# Side-chain swaps in a minibinder for an HNH nuclease domain

The target is an HNH nuclease domain-containing protein from Stenotrophomonas.

Target sequence: MFRERLIGIEKGCRLTGIEDLRFLRASHIKPWADSTHSERVDGENGLLLAPHADLLFDRGWISFSSSGRLLVSSKIPIDVKNRIGLSLNASLRCGVFSQKQQSFLDFHRDIVFDEPYTREVR

Starting binder sequence: GEEELLKEIKELLEKWESGEESEKYEEAFEYALGLLDEVYFYALKKGKEKEVLKLEIDFYLEEFEKLVTREGIIEALKVMVESMKIVMQ

Predicted starting complex, target first:
Amino acid sequence: MFRERLIGIEKGCRLTGIEDLRFLRASHIKPWADSTHSERVDGENGLLLAPHADLLFDRGWISFSSSGRLLVSSKIPIDVKNRIGLSLNASLRCGVFSQKQQSFLDFHRDIVFDEPYTREVR
Amino acid sequence: GEEELLKEIKELLEKWESGEESEKYEEAFEYALGLLDEVYFYALKKGKEKEVLKLEIDFYLEEFEKLVTREGIIEALKVMVESMKIVMQ
């Protein structure tokens, strides 16, 4: 339900530009653990991301501004940032977000970004 | 806890290396991602999240096209073993 709705909204990875769905993860913007039932299945509460982008986003090492620019945590290890290269450039334009996506991104920036994030495991 | 998680990861690695696991690679990949989340949980509690990130990011960048293959799953489990060694030091 969430993945199907998300695929109808997002075309590809906001970080890498990859559009081949075989290489993309359906990632919640507002974390599933912090979301209401309706938010968990809302396709606008999601991004399609390449696996490394998904890892960085879910763990709070990157986020996106309301103007659609990449945000990179100052806490990310410099050798990780250098290994990934140009894709972690804070000036990178990552496209336009809907008003609803922006509200979920407000939560991500406030609660997840620039703080190590964890969720209860199984 | 940490010892139980490491034991589970090692048992899965042995199964995949021996060829005993099924060919349902998408299901195995999703299970492996769950284990990576658990490893990260303990890394964060120990203040080792940056060290673990350094190990994981190379895997995600170098093994990207292999993520839903036997080789990719084996490499993920190996990264988890090394990550748990860091966590449990």

All structures and changes in binding described here are computed predictions, not experimental observations.

## 1. K50M/F64K

In the starting design, the first parent, binder K50 in helix 3 lies against target W61 and P77. Binder F64, in the loop after that helix, rests on target I18, F23 and P51. What happens when they become methionine and lysine?

Predicted affinity falls sharply, and the variant has no reliable docked position. F64K puts a charge where an aromatic ring covered a nonpolar patch, which is probably costly, but its effect cannot be separated from that of K50M.

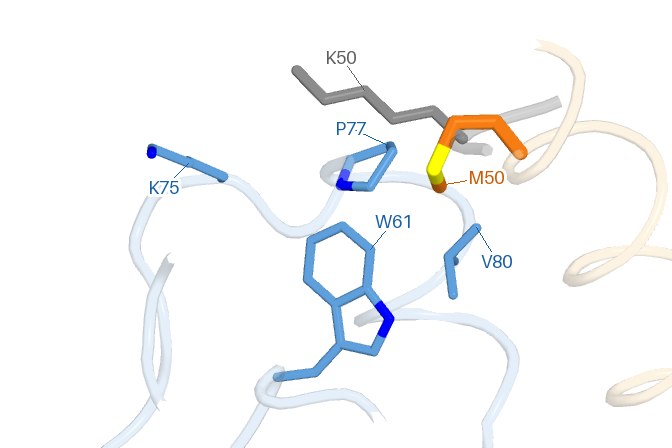
K50M near target W61, K75, P77 and V80, with the old side chain in gray, the new one in orange and target residues in blue. Throughout, dashed lines are the polar contacts of just the one model drawn; the text counts only contacts that most of the models share.

## 2. D37V/L67M

Binder D37 in helix 2 forms a salt bridge with target R119, and binder loop residue L67 touches target P51. How does the design fare with valine and methionine there?

It ranks far worse, and its placement on the target becomes uncertain. Valine cannot pair with arginine and suits a helix only modestly, while flexible methionine may settle less well against the proline. Either swap could be responsible.

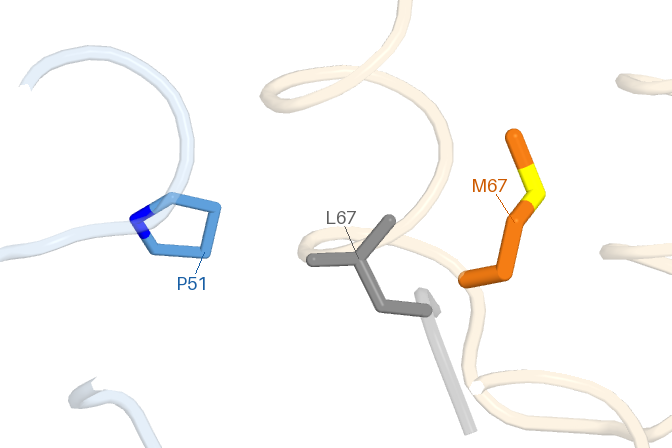
L67M beside target P51, with the variant laid onto the parent's pose.

## 3. K50R/L53Y

Binder L53 in helix 3 sits among target L56, W61, P77 and V80, and binder K50 shares the tryptophan and proline. What comes of enlarging both side chains?

The pair is expected to reduce affinity greatly, and no dependable complex emerges. Arginine preserves the charge at 50, whereas tyrosine brings a rigid ring and a hydroxyl into a nonpolar site. Crowding at 53 is plausible, though neither swap is tested alone.

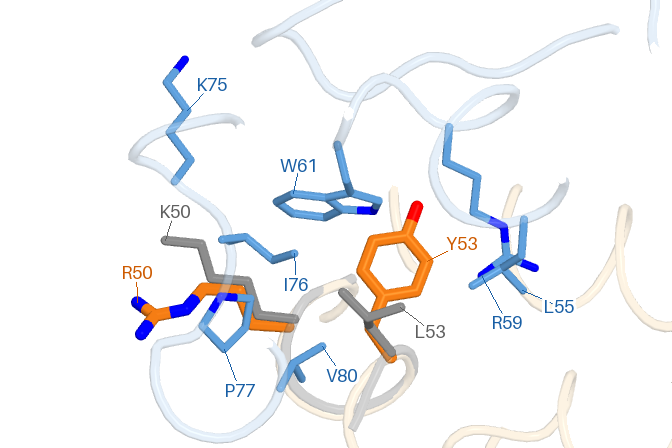
K50R/L53Y laid onto the parent's pose, near target L55, R59, W61, K75, I76, P77 and V80.

## 4. Y31F/L53I

Binder Y31 in helix 2 has no lasting contact with the target, while binder L53 occupies the nonpolar site around target W61 and V80. What is the effect of removing the tyrosine's hydroxyl and exchanging leucine for its isomer?

These swaps are predicted to be very harmful, leaving the binding arrangement unresolved. Isoleucine branches closer to the backbone, so it may fit poorly despite its equal size. Together with variant 3, this hints that position 53 is sensitive to shape, although Y31F could also disturb the binder's own fold.

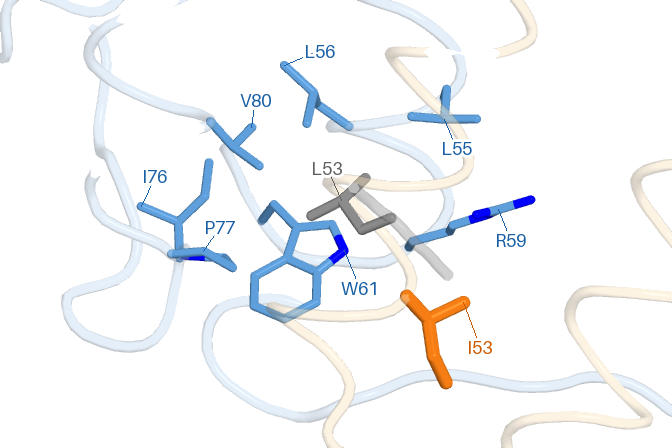
L53I laid onto the parent's pose, among target L55, L56, R59, W61, I76, P77 and V80.

## 5. E56K

Binder E56 in helix 3 makes a salt bridge with target R59. How does reversing its charge affect the prediction?

Predicted affinity falls steeply, and the binder no longer docks convincingly. This time a single swap accounts for the result. Lysine probably both removes an attraction and sets a positive charge against the arginine.

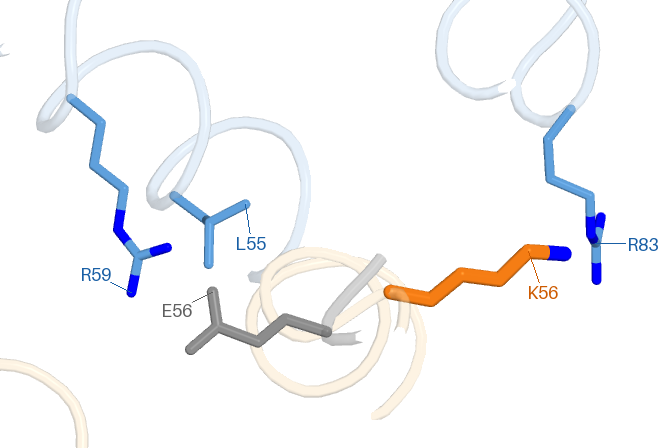
E56K laid onto the parent's pose, near target L55, R59 and R83.

## 6. L33Q/F64Y

Binder L33 in helix 2 leans on target R25, and binder F64 covers target I18, F23 and P51. What follows when both become more polar?

The variant ranks better and becomes the parent. Binder Y64 keeps the same partners, while Q33 only grazes target R25. Elsewhere, binder Y40 gains a hydrogen bond to target W61, and binder I57 reaches target H52 and L55. Binder K54 loses target P77 and its salt bridge with target D79, and binder L61 loses target I84.

Tyrosine retains the ring that lysine lacked in variant 1, and glutamine may suit an arginine neighbor better than leucine does. The gain belongs to the pair.

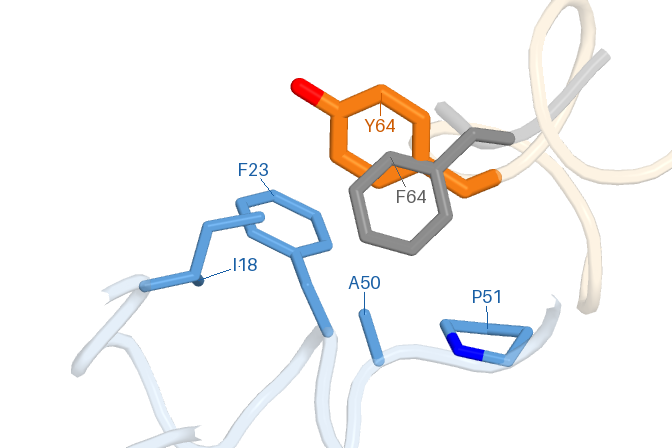
F64Y against target I18, F23, A50 and P51.

## 7. L44K

In the new parent, binder L44 in helix 2 rests against target T118. How does lysine do in its place?

The swap is expected to reduce affinity, so the parent stays. Binder K44 finds no steady partner, and binder Y64 slips off target P51. Salt bridges return between binder E30 and target R25 and between binder K54 and target D79, without making up the loss. Lysine probably favors solvent over the surface that leucine covered.

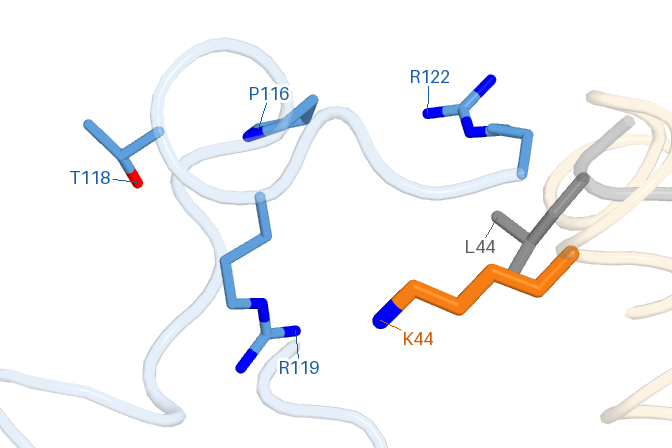
L44K near target P116, T118, R119 and R122.

## 8. Y40F/E56F

Binder Y40 in helix 2 lies against target R59 and hydrogen-bonds to target W61, while binder E56 pairs with that same arginine. What does phenylalanine at both positions do?

Predicted affinity drops a long way, with no trustworthy docking. The hydroxyl and the carboxylate both disappear, and the polar interactions they supported cannot form. Losing the acid at 56 would fit variant 5, but Y40F may contribute too.

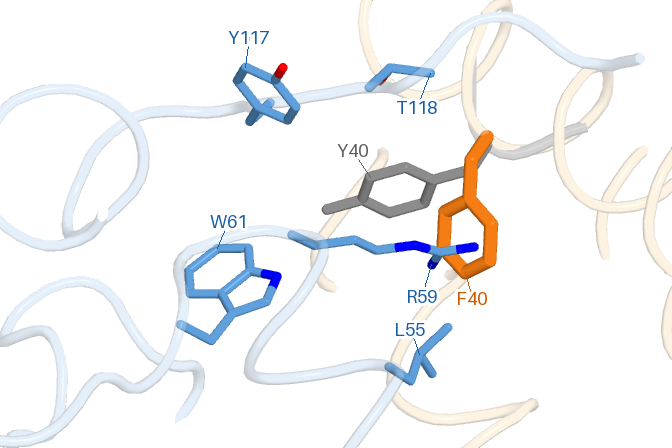
Y40F laid onto the parent's pose, near target L55, R59, W61, Y117 and T118.

## 9. G34D/E65K

Binder G34 in helix 2 has no regular target contact, and binder loop residue E65 lies against target F23. What results from adding an acid at the first and reversing the charge at the second?

Predicted affinity rises, and this variant takes over as the parent. Binder D34 just brushes target V121, and binder K65 still lies against target F23. These contacts explain little. Replacing glycine may steady the helix, or lysine's longer hydrocarbon stretch may suit the ring, but neither swap is isolated.

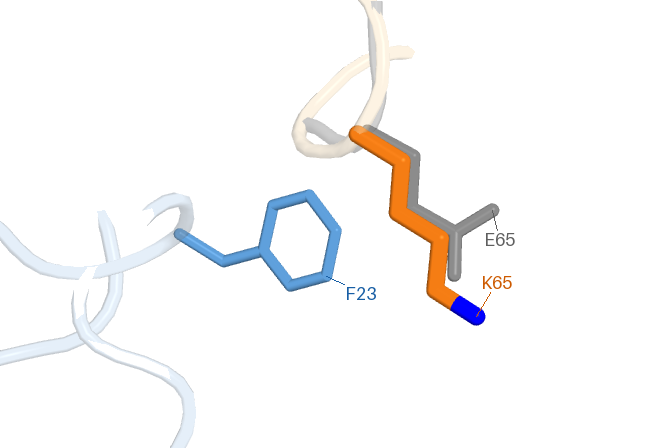
E65K beside target F23.

## 10. G1S/L44K

Binder G1, at the N-terminus, makes no steady contact with the target. In this parent, binder L44 touches target P116 and T118. How do serine and lysine fare together?

The combination ranks much worse. Binder S1 remains without a partner, and binder K44 trades leucine's packing for a hydrogen bond to the backbone of target P116. Binder K54 regains its bridge to target D79, but binder L53 and I57 both lose target L55. As in variant 7, polar contacts seem a poor exchange for nonpolar ones, though G1S may share the blame.

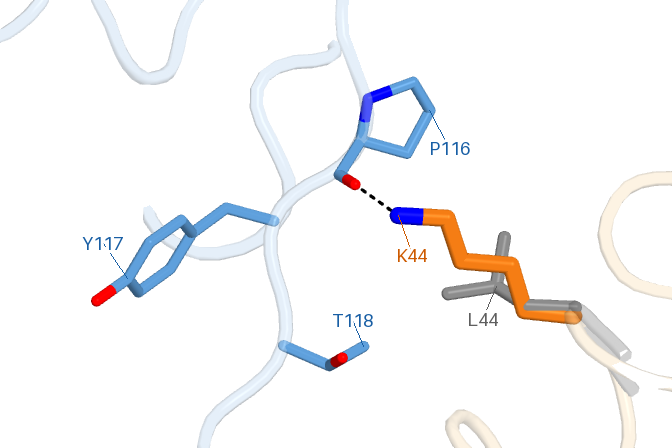
L44K near target P116, Y117 and T118.

## 11. L36V/I57N

Binder L36 in helix 2 only skims target R59. Binder I57 in helix 3 nestles among target H52, L55, L56, V80 and I84. What happens with valine and asparagine in their places?

The swaps are predicted to be severely harmful, and no credible complex is found. Asparagine is the likelier cause, since burying an amide among mostly nonpolar groups costs it hydrogen bonds to water. Valine might also weaken helix 2.

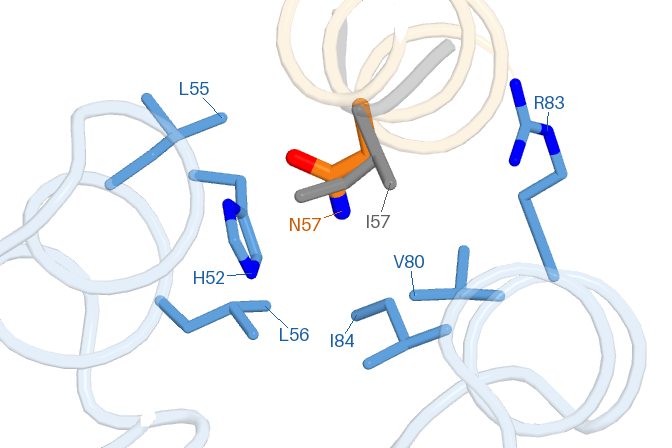
I57N laid onto the parent's pose, among target H52, L55, L56, V80, R83 and I84.

## 12. E49A

Binder E49 in helix 3 now makes only a glancing contact with target W61. What does trimming it to alanine do?

Predicted affinity falls markedly. Binder A49 has no steady partner, binder L53 loses target L56, and binder I57 loses target L55. Meanwhile, binder Q33 settles on target R25, and binder K54 on target P77 and D79. The contact removed seems too minor to explain the result, so glutamate may help position helix 3 indirectly.

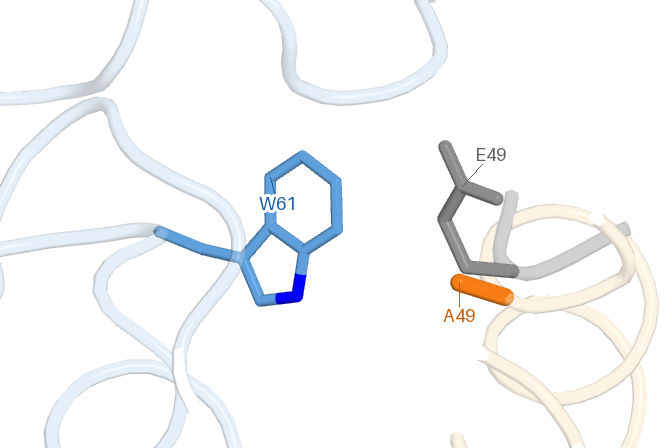
E49A beside target W61.

## 13. L36F

Binder L36 barely reaches target R59 from helix 2. How does a larger, aromatic residue perform there?

It is expected to reduce affinity substantially. Binder F36 still only skims the arginine. Although binder Q33 gains packing on target R25, binder E38 loses its salt bridge with target R122, binder L53 loses target L56, and binder I57 loses target L55. Position 36 may help space the binder's helices, which would fit trouble with both a larger residue here and a smaller one in variant 11.

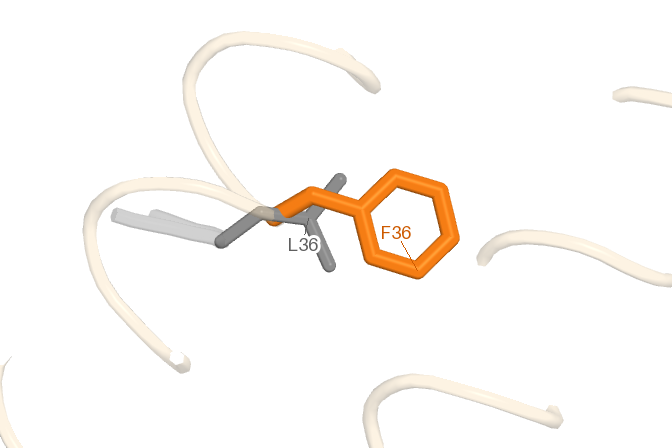
L36F, with no target residue close enough to be drawn.

## 14. Y25L

Binder Y25 in helix 2 has no persistent target contact. What is the outcome of making it leucine?

The variant ranks far below the parent. Binder L25 has no target partner either. Binder F41 gains target V121, binder K50 hydrogen-bonds to the backbone of target K75, and binder K54 touches target P77, while binder L53 and I57 lose target L55. An effect through the binder's own packing is possible, but the contacts do not establish it.

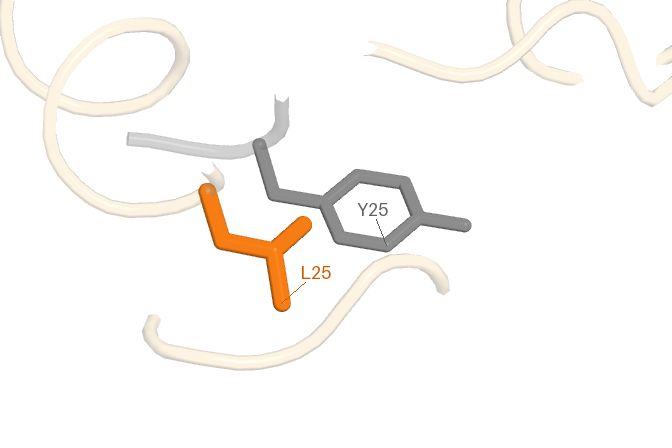
Y25L, with no target residue near enough to appear.

## 15. G1S

Binder G1 has no steady partner on the target. What does serine do here without an accompanying swap?

Predicted affinity falls heavily. Binder S1 makes no steady contact either. Binder Q33 gains packing on target R25 and binder K54 on target P77, while binder L53 and I57 again lose target L55. Nothing local explains so large an effect, which may reflect the sensitivity of the prediction. It also means that the large drop in variant 10 cannot simply be assigned to L44K.

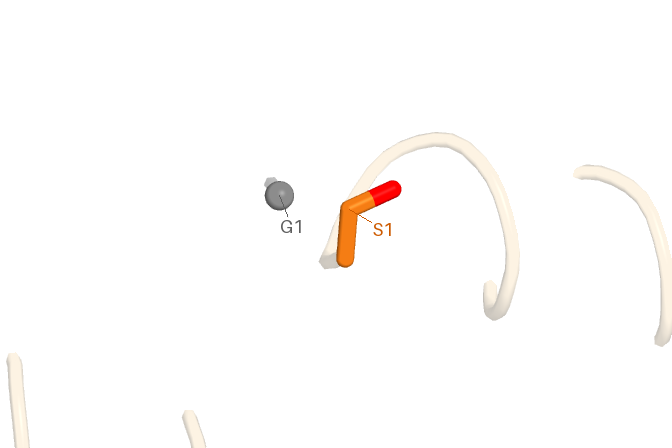
G1S, with no target residue within drawing range.

## 16. E63N

Binder E63, at the end of helix 3, has no consistent target contact. How does neutral asparagine compare?

The swap is predicted to be helpful, and the variant becomes the parent. Binder N63 gains no target partner, and binder I57 loses target V80, so the contacts do not account for the improvement. Asparagine often suits helix ends and might help shape the loop carrying binder Y64.

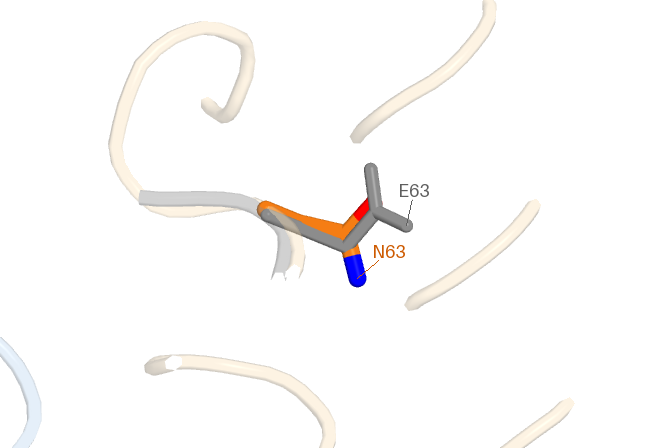
E63N, with no target residue close enough to be shown.

## 17. D37E

Binder D37 still forms its salt bridge with target R119. What happens when the acid is one carbon longer?

The swap is predicted to be harmless but no help, and the parent is kept. Binder E37 makes only light contact with target R59, T118 and R119. The exact bridge therefore seems dispensable. Keeping a negative charge near the arginines may be enough, something valine could not do in variant 2.

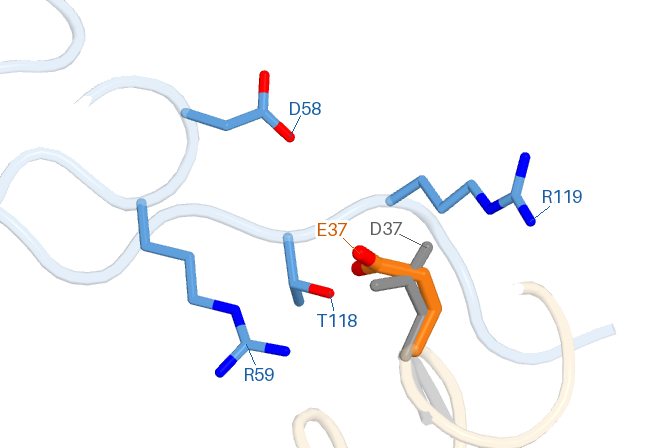
D37E near target D58, R59, T118 and R119.

## The resulting design

Variant 16 is the best overall, carrying L33Q/G34D/E63N/F64Y/E65K. It ranks far better than the start, and its interface is predicted with confidence.

Final binder sequence: GEEELLKEIKELLEKWESGEESEKYEEAFEYAQDLLDEVYFYALKKGKEKEVLKLEIDFYLENYKKLVTREGIIEALKVMVESMKIVMQ

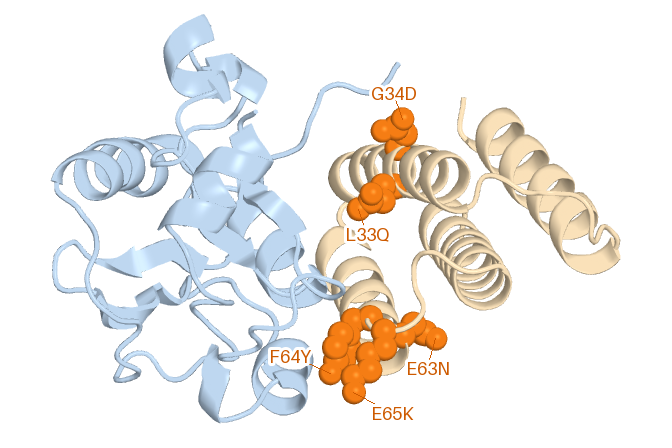
The whole final complex, with the target in pale blue, the binder in pale orange and side chains that differ from the start as orange spheres.

## What this target wants from a binder

The predictions favor a nonpolar center on binder helix 3. Binder L53 fits against target L56, W61, P77 and V80, and binder I57 against target H52, L55, L56 and I84, with binder Y60 and L61 extending the surface. Binder I57 loses target L55 in several poorly ranked variants, so that contact appears worth preserving.

On either side, they favor an aromatic residue at binder 64 over target I18, F23 and P51, and leucine at binder 44 against target P116 and T118. Around the center, the target's arginines call for acidic or polar partners. Binder E56 has the clearest support, pairing with target R59 beside binder Y40. Binder D58 and E62 pair with target R83, binder Q33 hydrogen-bonds to target R25, and either acid serves at binder 37 near target R119.

The predictions argue against lysine at binder 44 or 56 and, less firmly because the swaps came in pairs, against reshaping 53, making 57 polar or removing the ring at 64. They also favor keeping binder G1, Y25, L36 and E49: having little contact with the target does not make a position safe to change.